# Editing a minibinder against a Burkholderiales lipocalin-like domain-containing protein

Target sequence: MLMMAFASSANADQNLLGQWKSDSDISMRFNTERAKLDSKTALFLSQVMGHMTLTFTADAMTSELPDLETRTQEGRKRPLTGFRETHPYCVLGVASDSVAVKTVAAVTGRDTIIVYNFIGPDMLWVYAGGEDNSQSLHLREYYVRVKDVPQPETPKSAQP

Starting binder: GEMTFEELQKKLIELLETPKAKELLKYLRGFVNVALYGKEATEENMIKLRQGIELVRDFVIDDQ

Modelled complex:
């Protein structure tokens, strides 16, 4: 039987589809004001936030970070090797402005839950701390929808 | 040497389970990504794994 209810999340998971780019200015503004960052962490995050791309299709998400050259507080170059990973995901729940997703954390191999919080149709944020909701860092990474190609303003209702 | 590739992988995973590392996990894996996905135990991969361990340890341990 295919009563797996894949269509139970018709609105917010549809808003998730597409490509999203991390925004350094918005993210670091929130993080420097509200997160409990030490100077080492703040310097590191200021060099990596803004570079990640998330791409959601109906059945998979792809995370992509380019190779970056970061610097320590002492100024020493510290290259960060980029990556591109694709994992299936499952929508666990949909609210008016958010969607909860279950996927696999690539580093640990454990199931993880990510909540994507929408601010209109073209911006979302996630808690960067991920798995521990009691965590005191309160990090956010804000993403802006990539309106890259002049293509798909065609309504999706033309698909089966 | 003293530790195998698999033993170093386990050491890195334990380090990444610390609270600070868990908070920043998706960014830290850029330093260690080669080591955690069943990569071969080549000399190059052993070097990358040791570098990743050192970097993550240095990052998550605050020494005032």
């Amino acid at each position: 039987m295919l009563m797996m209810a894949f269509a139970s999340s018709a609105n917010a998971d549809q808003n998730l589809l597409g490509q999203w780019k991390s925004d350094s200015d918005i993210s670091m503004r929130f993080n420097t004001e509200r997160a409990k960052l030490d100077s080492k962490t703040a310097l590191f995050l200021s060099q990596v936030m803004g570079h990640m791309t998330l791409t959601f299709t109906a059945d998979a998400m792809t995370s992509e970070l380019p190779d970056l050259e970061t610097r320590t507080q002492e100024g020493r170059k510290r290259p960060l090797t980029g990556f591109r990973e694709t994992h299936p995901y499952c929508v666990l729940g949909v609210a008016s402005d958010s969607v909860a997703v279950k996927t696999v954390a690539a580093v640990t191999g454990r199931d993880t839950i990510i909540v994507y919080n929408f601010i209109g149709p073209d911006m979302l944020w996630v808690y960067a701390g991920g798995e521990d909701n009691s965590q005191s860092l309160h990090l956010r990474e804000y993403y802006v929808r990539v309106k890259d190609v002049p293509q798909p303003e065609t309504p999706k209702s033309a698909q089966p | 040497g003293e530790m195998t590739f698999e033993e170093l992988q386990k050491k890195l995973i334990e380090l990444l389970e610390t609270p600070k590392a868990k908070e920043l996990l998706k960014y830290l894996r850029g330093f260690v990504n080669v080591a955690l996905y069943g990569k071969e135990a080549t000399e190059e991969n052993m070097i990358k794994l040791r570098q990743g361990i050192e970097l993550v340890r240095d990052f998550v341990i605050d020494d005032q």

All structures and binding effects described here were predicted by computation, and none was measured.

## Mutant 1: Pro19Asn, Leu25Ile, Asp62Thr

This variant was predicted to bind less strongly than the starting binder, which remained the incumbent. The edits lay in two loops and helix 2. Neither design could be placed reliably on the target, so contacts offered no explanation.

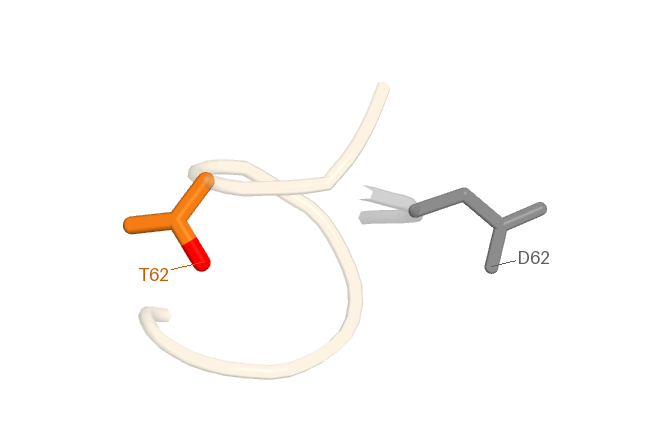
Asp62Thr, with the old binder overlaid on the new placement and no target residue near enough to draw; close-ups show old side chains in gray, new ones in orange and target residues in blue. The close-ups each come from a single predicted structure, whose polar contacts are dashed; the text follows the consensus of the predictions, so the two can differ.

## Mutant 2: Leu36Lys, Ile47Glu

Predicted affinity following these edits turned out far higher, and both were carried forward in the new incumbent. The binder now had a defined position. Lys36, in helix 2, rested against the target's Val107, while Glu47, in helix 3, made no consistent contact. Replacing two greasy side chains with charged ones may have discouraged competing orientations, but neither edit could be credited alone.

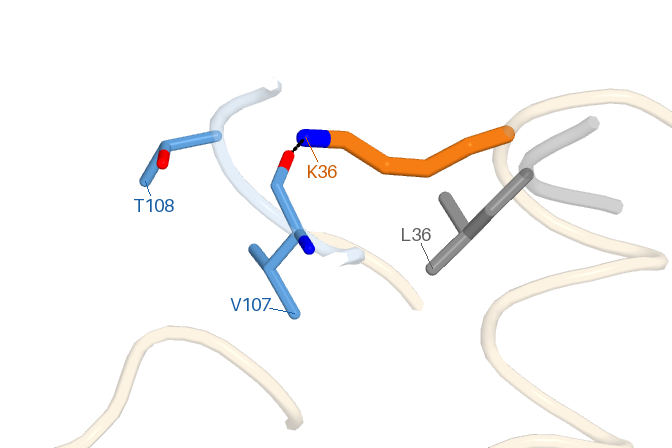
Leu36Lys beside the target's Val107 and Thr108.

## Mutant 3: Gly30His, Lys48Tyr

This mutant was predicted to be a far weaker binder than the incumbent, and it had no reliable placement. Gly30, in helix 2, had grazed the target's Thr81, Gly82 and Phe83, while Lys48, in helix 3, had leaned on its Thr81. Two new rings may have crowded that stretch of the target.

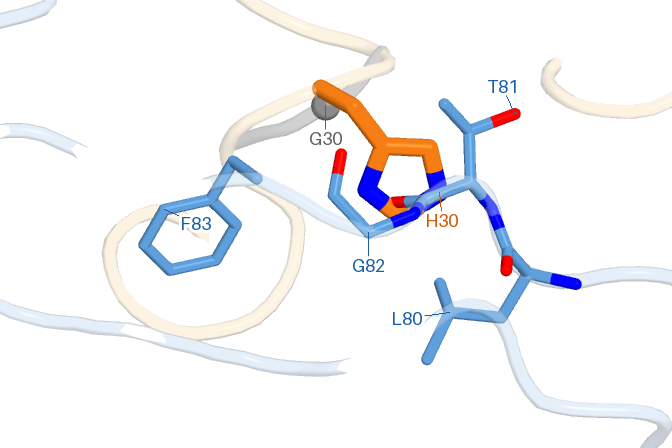
Gly30His overlaid on the incumbent's placement, near the target's Leu80, Thr81, Gly82 and Phe83.

## Mutant 4: Phe5Leu, Leu24Phe, Val60Phe

This variant was expected to bind far less strongly, and its position became uncertain. Of the three original residues, only Leu24, in the loop before helix 2, had steadily touched the target, at Phe44. A bulkier ring might have fitted poorly there, although the other edits could also have contributed.

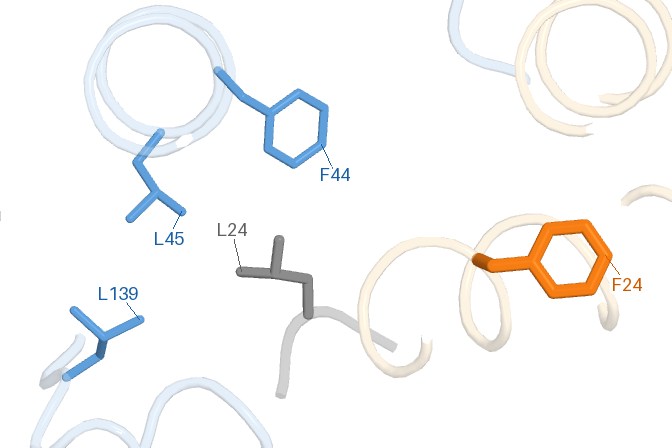
Leu24Phe overlaid on the incumbent's placement, near the target's Phe44, Leu45 and Leu139.

## Mutant 5: Tyr27Asp, Ile61Leu

Computed affinity fell sharply after these edits, and no dependable binding mode remained. Tyr27, in helix 2, had nestled among the target's Phe44, Leu45, Val48, Met49 and Met52 and hydrogen-bonded to its Glu141. Aspartate would put a short, charged group in that oily pocket, near another acid. This seemed the likelier cause, since the loop residue Ile61 had only brushed the target's Lys40.

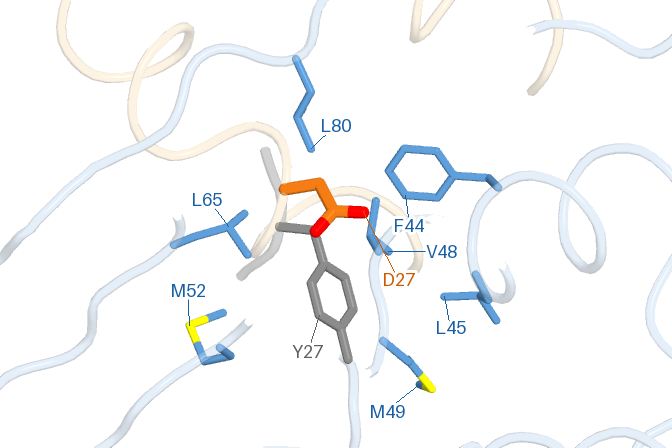
Tyr27Asp overlaid on the incumbent's placement, among target residues including Phe44, Leu45, Val48, Met49 and Met52.

## Mutant 6: Lys26Leu, Arg29Tyr

The mutant was modelled as a much weaker binder than the incumbent. In helix 2, Lys26 had formed a salt bridge with the target's Glu141 and a hydrogen bond with its Tyr143. Arg29 had lain against the target's Phe83 and paired with its Glu85. Neither uncharged replacement held a contact, and the binder shifted, suggesting that at least one charge pair had helped position it.

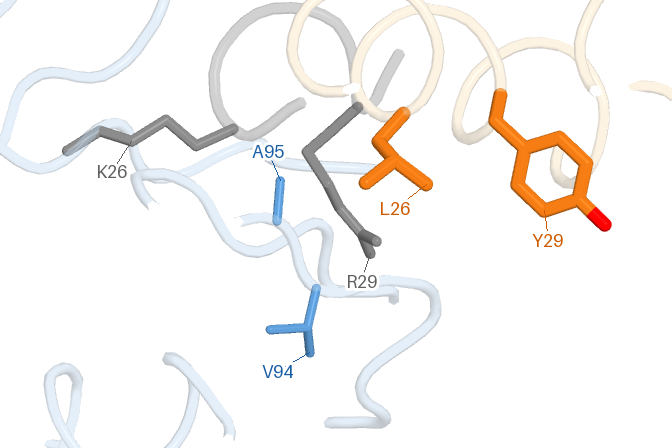
Lys26Leu and Arg29Tyr, with the old binder overlaid on the new placement, near the target's Val94 and Ala95.

## Mutant 7: Tyr37Arg, Ile61Val

This variant was predicted to bind about as strongly as the incumbent, which was retained. Arg37, in helix 2, hydrogen-bonded to the backbone of the target's Ala106, as tyrosine had. Val61 skimmed the target's Lys40, as isoleucine had. Preserving both contacts plausibly explained the tie.

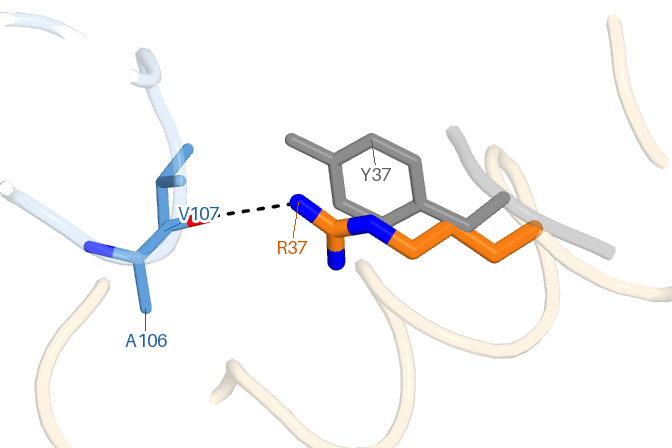
Tyr37Arg beside the target's Ala106 and Val107.

## Mutant 8: Glu23Ser, Arg29Ile

Predicted affinity following these edits was far lower, and the binder could no longer be placed with confidence. The loop residue Glu23 had touched the target's Ser136 and Leu137 and hydrogen-bonded to their backbone. Serine might have offered too little surface there, while isoleucine could not replace Arg29's salt bridge to the target's Glu85.

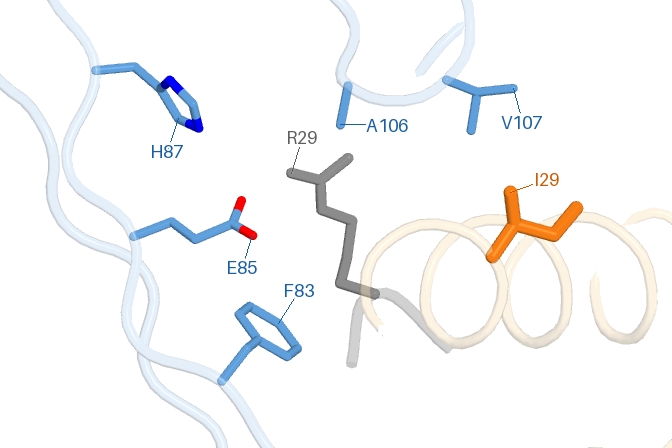
Arg29Ile overlaid on the incumbent's placement, near the target's Phe83, Glu85, His87, Ala106 and Val107.

## Mutant 9: Arg29Phe, Lys36Gln, Glu54Gln

This mutant was expected to be a far weaker binder than the incumbent. The original residues had met the target's Phe83 and Glu85, its Val107 and its Arg78, respectively, but no replacement kept a stable contact. The binder moved, and its Tyr37 lost the bond to the target's Ala106. Removal of Arg29 was a recurring suspect, though three charges had gone at once.

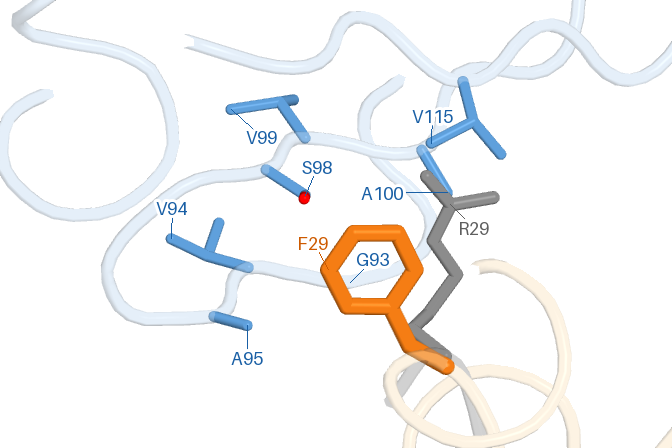
Arg29Phe, with the old binder overlaid on the new placement, near target residues including Val94, Ala95 and Val99.

## Mutant 10: Glu23Arg, Lys26Pro, Gly38Ser

This variant was computed to bind about as strongly, so the incumbent stayed. Arg23 still lay against the target's Leu137, without glutamate's hydrogen bonds, and Ser38 had no steady contact. Pro26 gave up lysine's bonds to the target's Glu141 and Tyr143. New contacts, from binder Leu24 to target Leu45 and binder Arg29 to target Ser63, may have compensated. Lys26 thus appeared replaceable, which pointed toward Arg29Tyr in mutant 6.

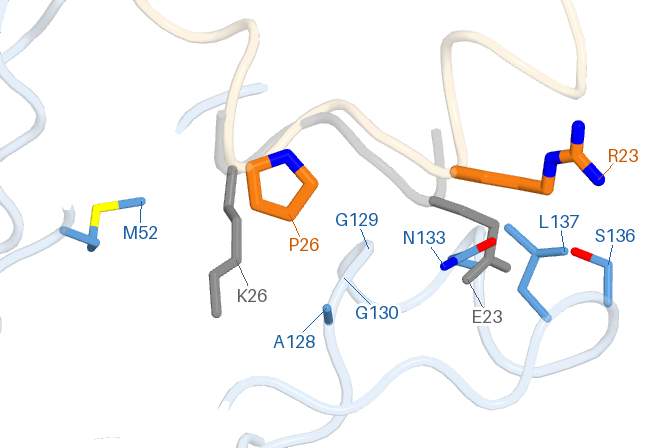
Glu23Arg and Lys26Pro near target residues including Met52, Ala128, Ser136 and Leu137.

## Mutant 11: Lys36Glu, Ile61Val

Modelled affinity dropped steeply after these edits, leaving no trustworthy placement. Ile61Val had been tolerated in mutant 7, so suspicion fell on Lys36Glu. A negative charge may have been unwelcome here, although lysine's contact with the target's uncharged Val107 did not reveal why.

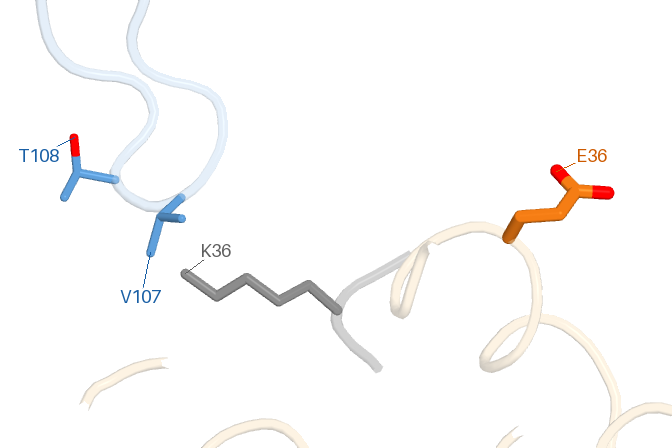
Lys36Glu overlaid on the incumbent's placement, near the target's Val107 and Thr108.

## Mutant 12: Glu23Pro, Met46Ile, Val60Phe

This mutant was predicted to be a stronger binder than the incumbent and replaced it, carrying all three edits forward. Pro23 dropped glutamate's hydrogen bonds but stayed against the target's Leu137, and may have stiffened the binder's loop. Ile46, in helix 3, remained without a steady contact.

Phe60, in the same helix, reached the target's Phe44, which valine had not. The binder's Leu28 joined it there, while its Leu24 moved from Phe44 to the target's Leu45 and its Lys20 lost a hydrogen bond to the target's Thr41. Fuller hydrophobic packing was a plausible source of the gain, though no edit was isolated. The result also made Val60Phe a less likely culprit in mutant 4.

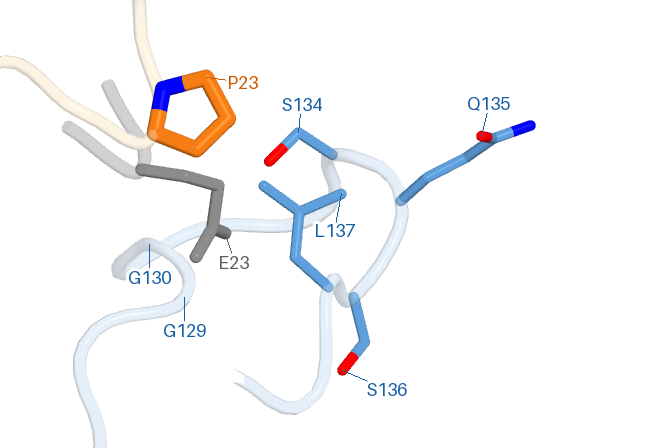
Glu23Pro near target residues including Gly129, Gly130, Ser136 and Leu137.

## Mutant 13: Phe31Tyr, Leu55Lys

This variant was expected to bind far less strongly than the new incumbent, despite gaining hydrogen bonds. Tyr31, in helix 2, kept phenylalanine's packing on the target's Leu80 and Thr81 and bonded to the backbone of its Pro79 and Thr81. Lys55, in helix 3, bonded to the target's Thr70 and nearby backbone but lost leucine's contact with its Phe44. Those bonds may not have repaid the cost of stripping water from polar groups, particularly a lysine beside the target's positive Arg78.

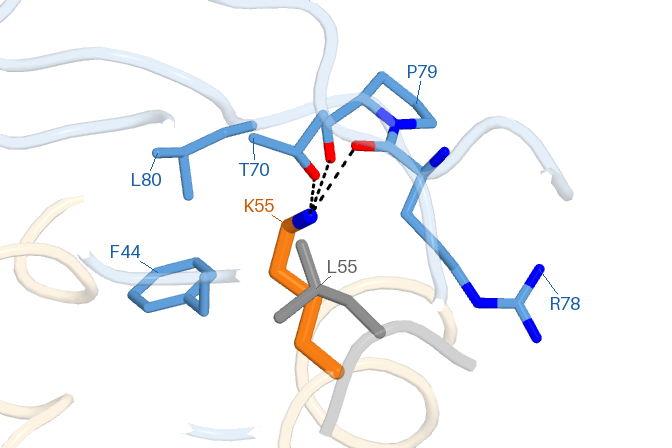
Leu55Lys among the target's Phe44, Thr70, Arg78, Pro79 and Leu80.

## Mutant 14: Lys22Ile, Asn33Lys

Predicted affinity following these edits turned out lower. The loop residue Lys22 had formed a salt bridge with the target's Asp132, whereas isoleucine merely rested on its Gly130. Asn33, in helix 2, had hydrogen-bonded to the target's Glu85, which lysine only grazed despite its opposite charge. Either lost polar contact could have accounted for the decline.

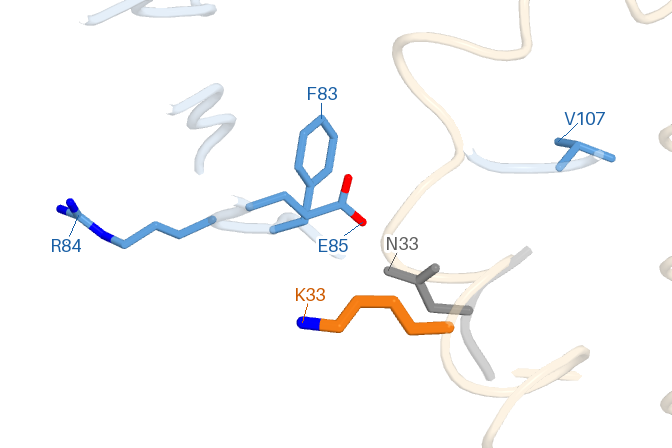
Asn33Lys near the target's Phe83, Arg84, Glu85 and Val107.

## Mutant 15: Lys36Trp, Glu54Lys

The mutant was computed to be about level with the incumbent in binding and was not adopted. Lys36 had by now only brushed the target's Val107, and tryptophan made no lasting contact, so a positive charge seemed unnecessary there. Lys54, in helix 3, still lay against the target's Arg78 but lost glutamate's salt bridge. A new hydrogen bond from the backbone of binder Ile61 to target Lys40 may have offset that loss.

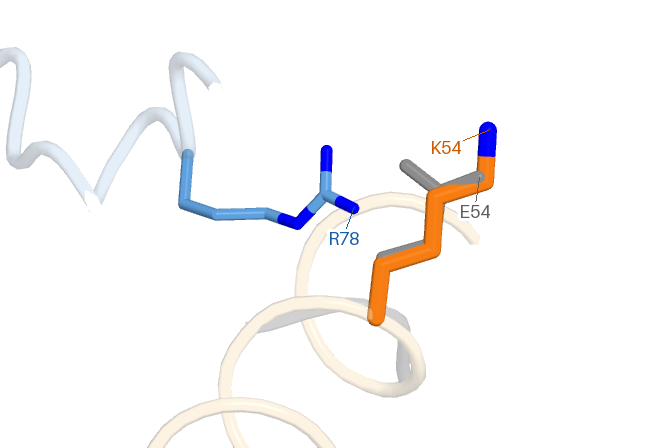
Glu54Lys beside the target's Arg78.

## Mutant 16: Arg29Ile, Gly30Leu, Phe31Tyr

This variant was predicted to bind less strongly. Ile29 touched the target's Phe83, Glu85, Ala106 and Val107 but forfeited the salt bridge. Leu30 pressed on the target's Thr81, and Tyr31 repeated its backbone hydrogen bonds. Elsewhere, the binder's Leu28 and Leu55 left the target's Phe44, and its Asp62 approached the like-charged target Asp38. Added bulk may have tilted the binder off its hydrophobic contacts.

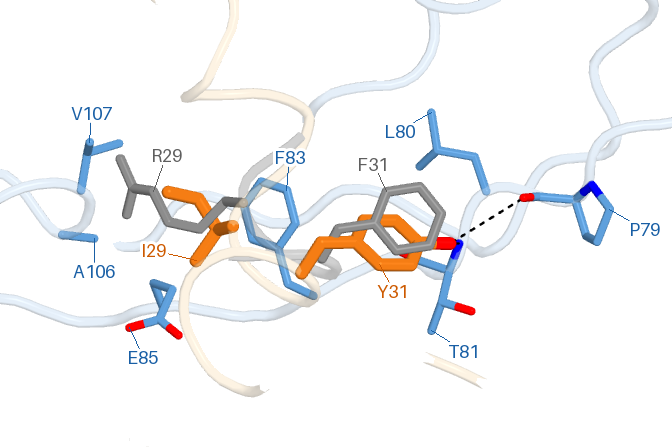
Arg29Ile and Phe31Tyr near target residues including Pro79, Leu80, Thr81, Phe83 and Glu85.

## Mutant 17: Pro23Ala, Asp58Gly, Asp63Val

Expected affinity was far lower after these edits, and the binder's position was unresolved. Asp58, in helix 3, had formed salt bridges with the target's Arg76 and Arg78, and the loop residue Asp63 with its Lys40. Neither replacement could pair with those charges, and glycine may also have loosened the helix. Alanine offered less surface than proline to the target's Leu137.

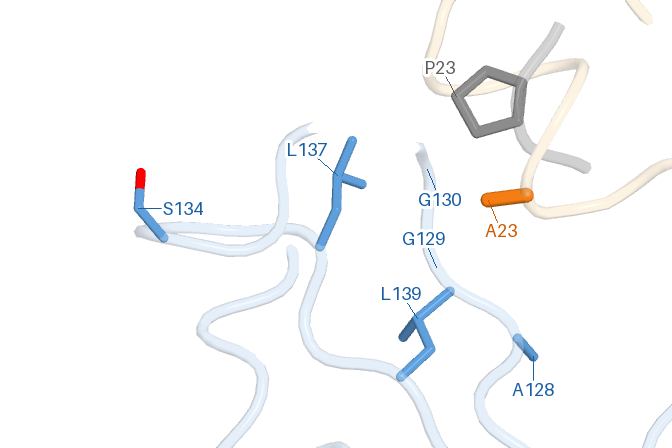
Pro23Ala near target residues including Ala128, Gly129, Leu137 and Leu139.

## Mutant 18: Pro23Ala, Asp63Glu

This mutant was predicted to be a far weaker binder than the incumbent. Ala23 lost the target's Leu137 and only skimmed its Ala128 and Gly129. Glu63 kept aspartate's charge but not its salt bridge to the target's Lys40. Both positions had also changed in mutant 17, so their effects could not be separated.

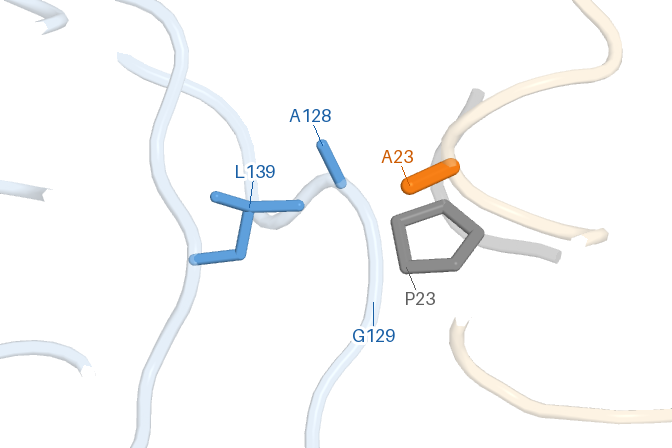
Pro23Ala, with the old binder overlaid on the new placement, near the target's Ala128, Gly129 and Leu139.

## The final design

Mutant 12 was the best overall, carrying Glu23Pro, Leu36Lys, Met46Ile, Ile47Glu and Val60Phe. It was predicted to bind far more strongly than the starting binder, through a confidently modelled interface.

Final sequence: GEMTFEELQKKLIELLETPKAKPLLKYLRGFVNVAKYGKEATEENIEKLRQGIELVRDFFIDDQ

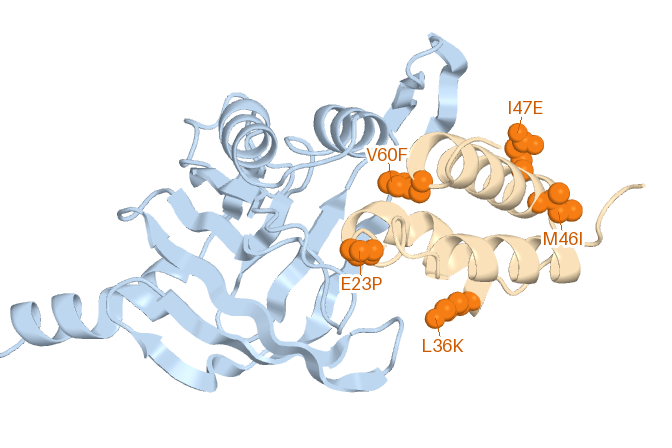
The final complex, with the target pale blue, the binder pale orange and side chains that differ from the start as orange spheres.

## What the predictions favored

The predictions favored hydrophobic cover around the target's Phe44, supplied by the binder's Tyr27, Leu28, Leu55, Phe59 and Phe60. Tyr27 reached furthest across this patch and also hydrogen-bonded to the target's Glu141. On either side, binder Leu24 met target Leu45, and binder Phe31 met target Leu80 and Thr81.

Around this core, they favored complementary charges. The binder's Lys20, Lys22 and Arg29 paired with the target's Asp38, Asp132 and Glu85, respectively, with binder Asn33 also bonding to Glu85. The binder's Asp58 paired with the target's Arg76 and Arg78, and its Asp63 with the target's Lys40. The salt bridges from binder Lys26 and Glu54 appeared more dispensable, and binder position 37 accepted tyrosine or arginine as a hydrogen-bond donor. At binder position 23, proline, glutamate and arginine all reached the target's Leu137.

The changes to avoid, all inferred from mutants with several edits, were charges at binder positions 27 and 55, removal of Arg29, bulk at 30, tyrosine at 31, alanine or serine at 23, and glutamate at 36. Above all, the predictions favored keeping the hydrophobic core intact over adding hydrogen bonds at its expense.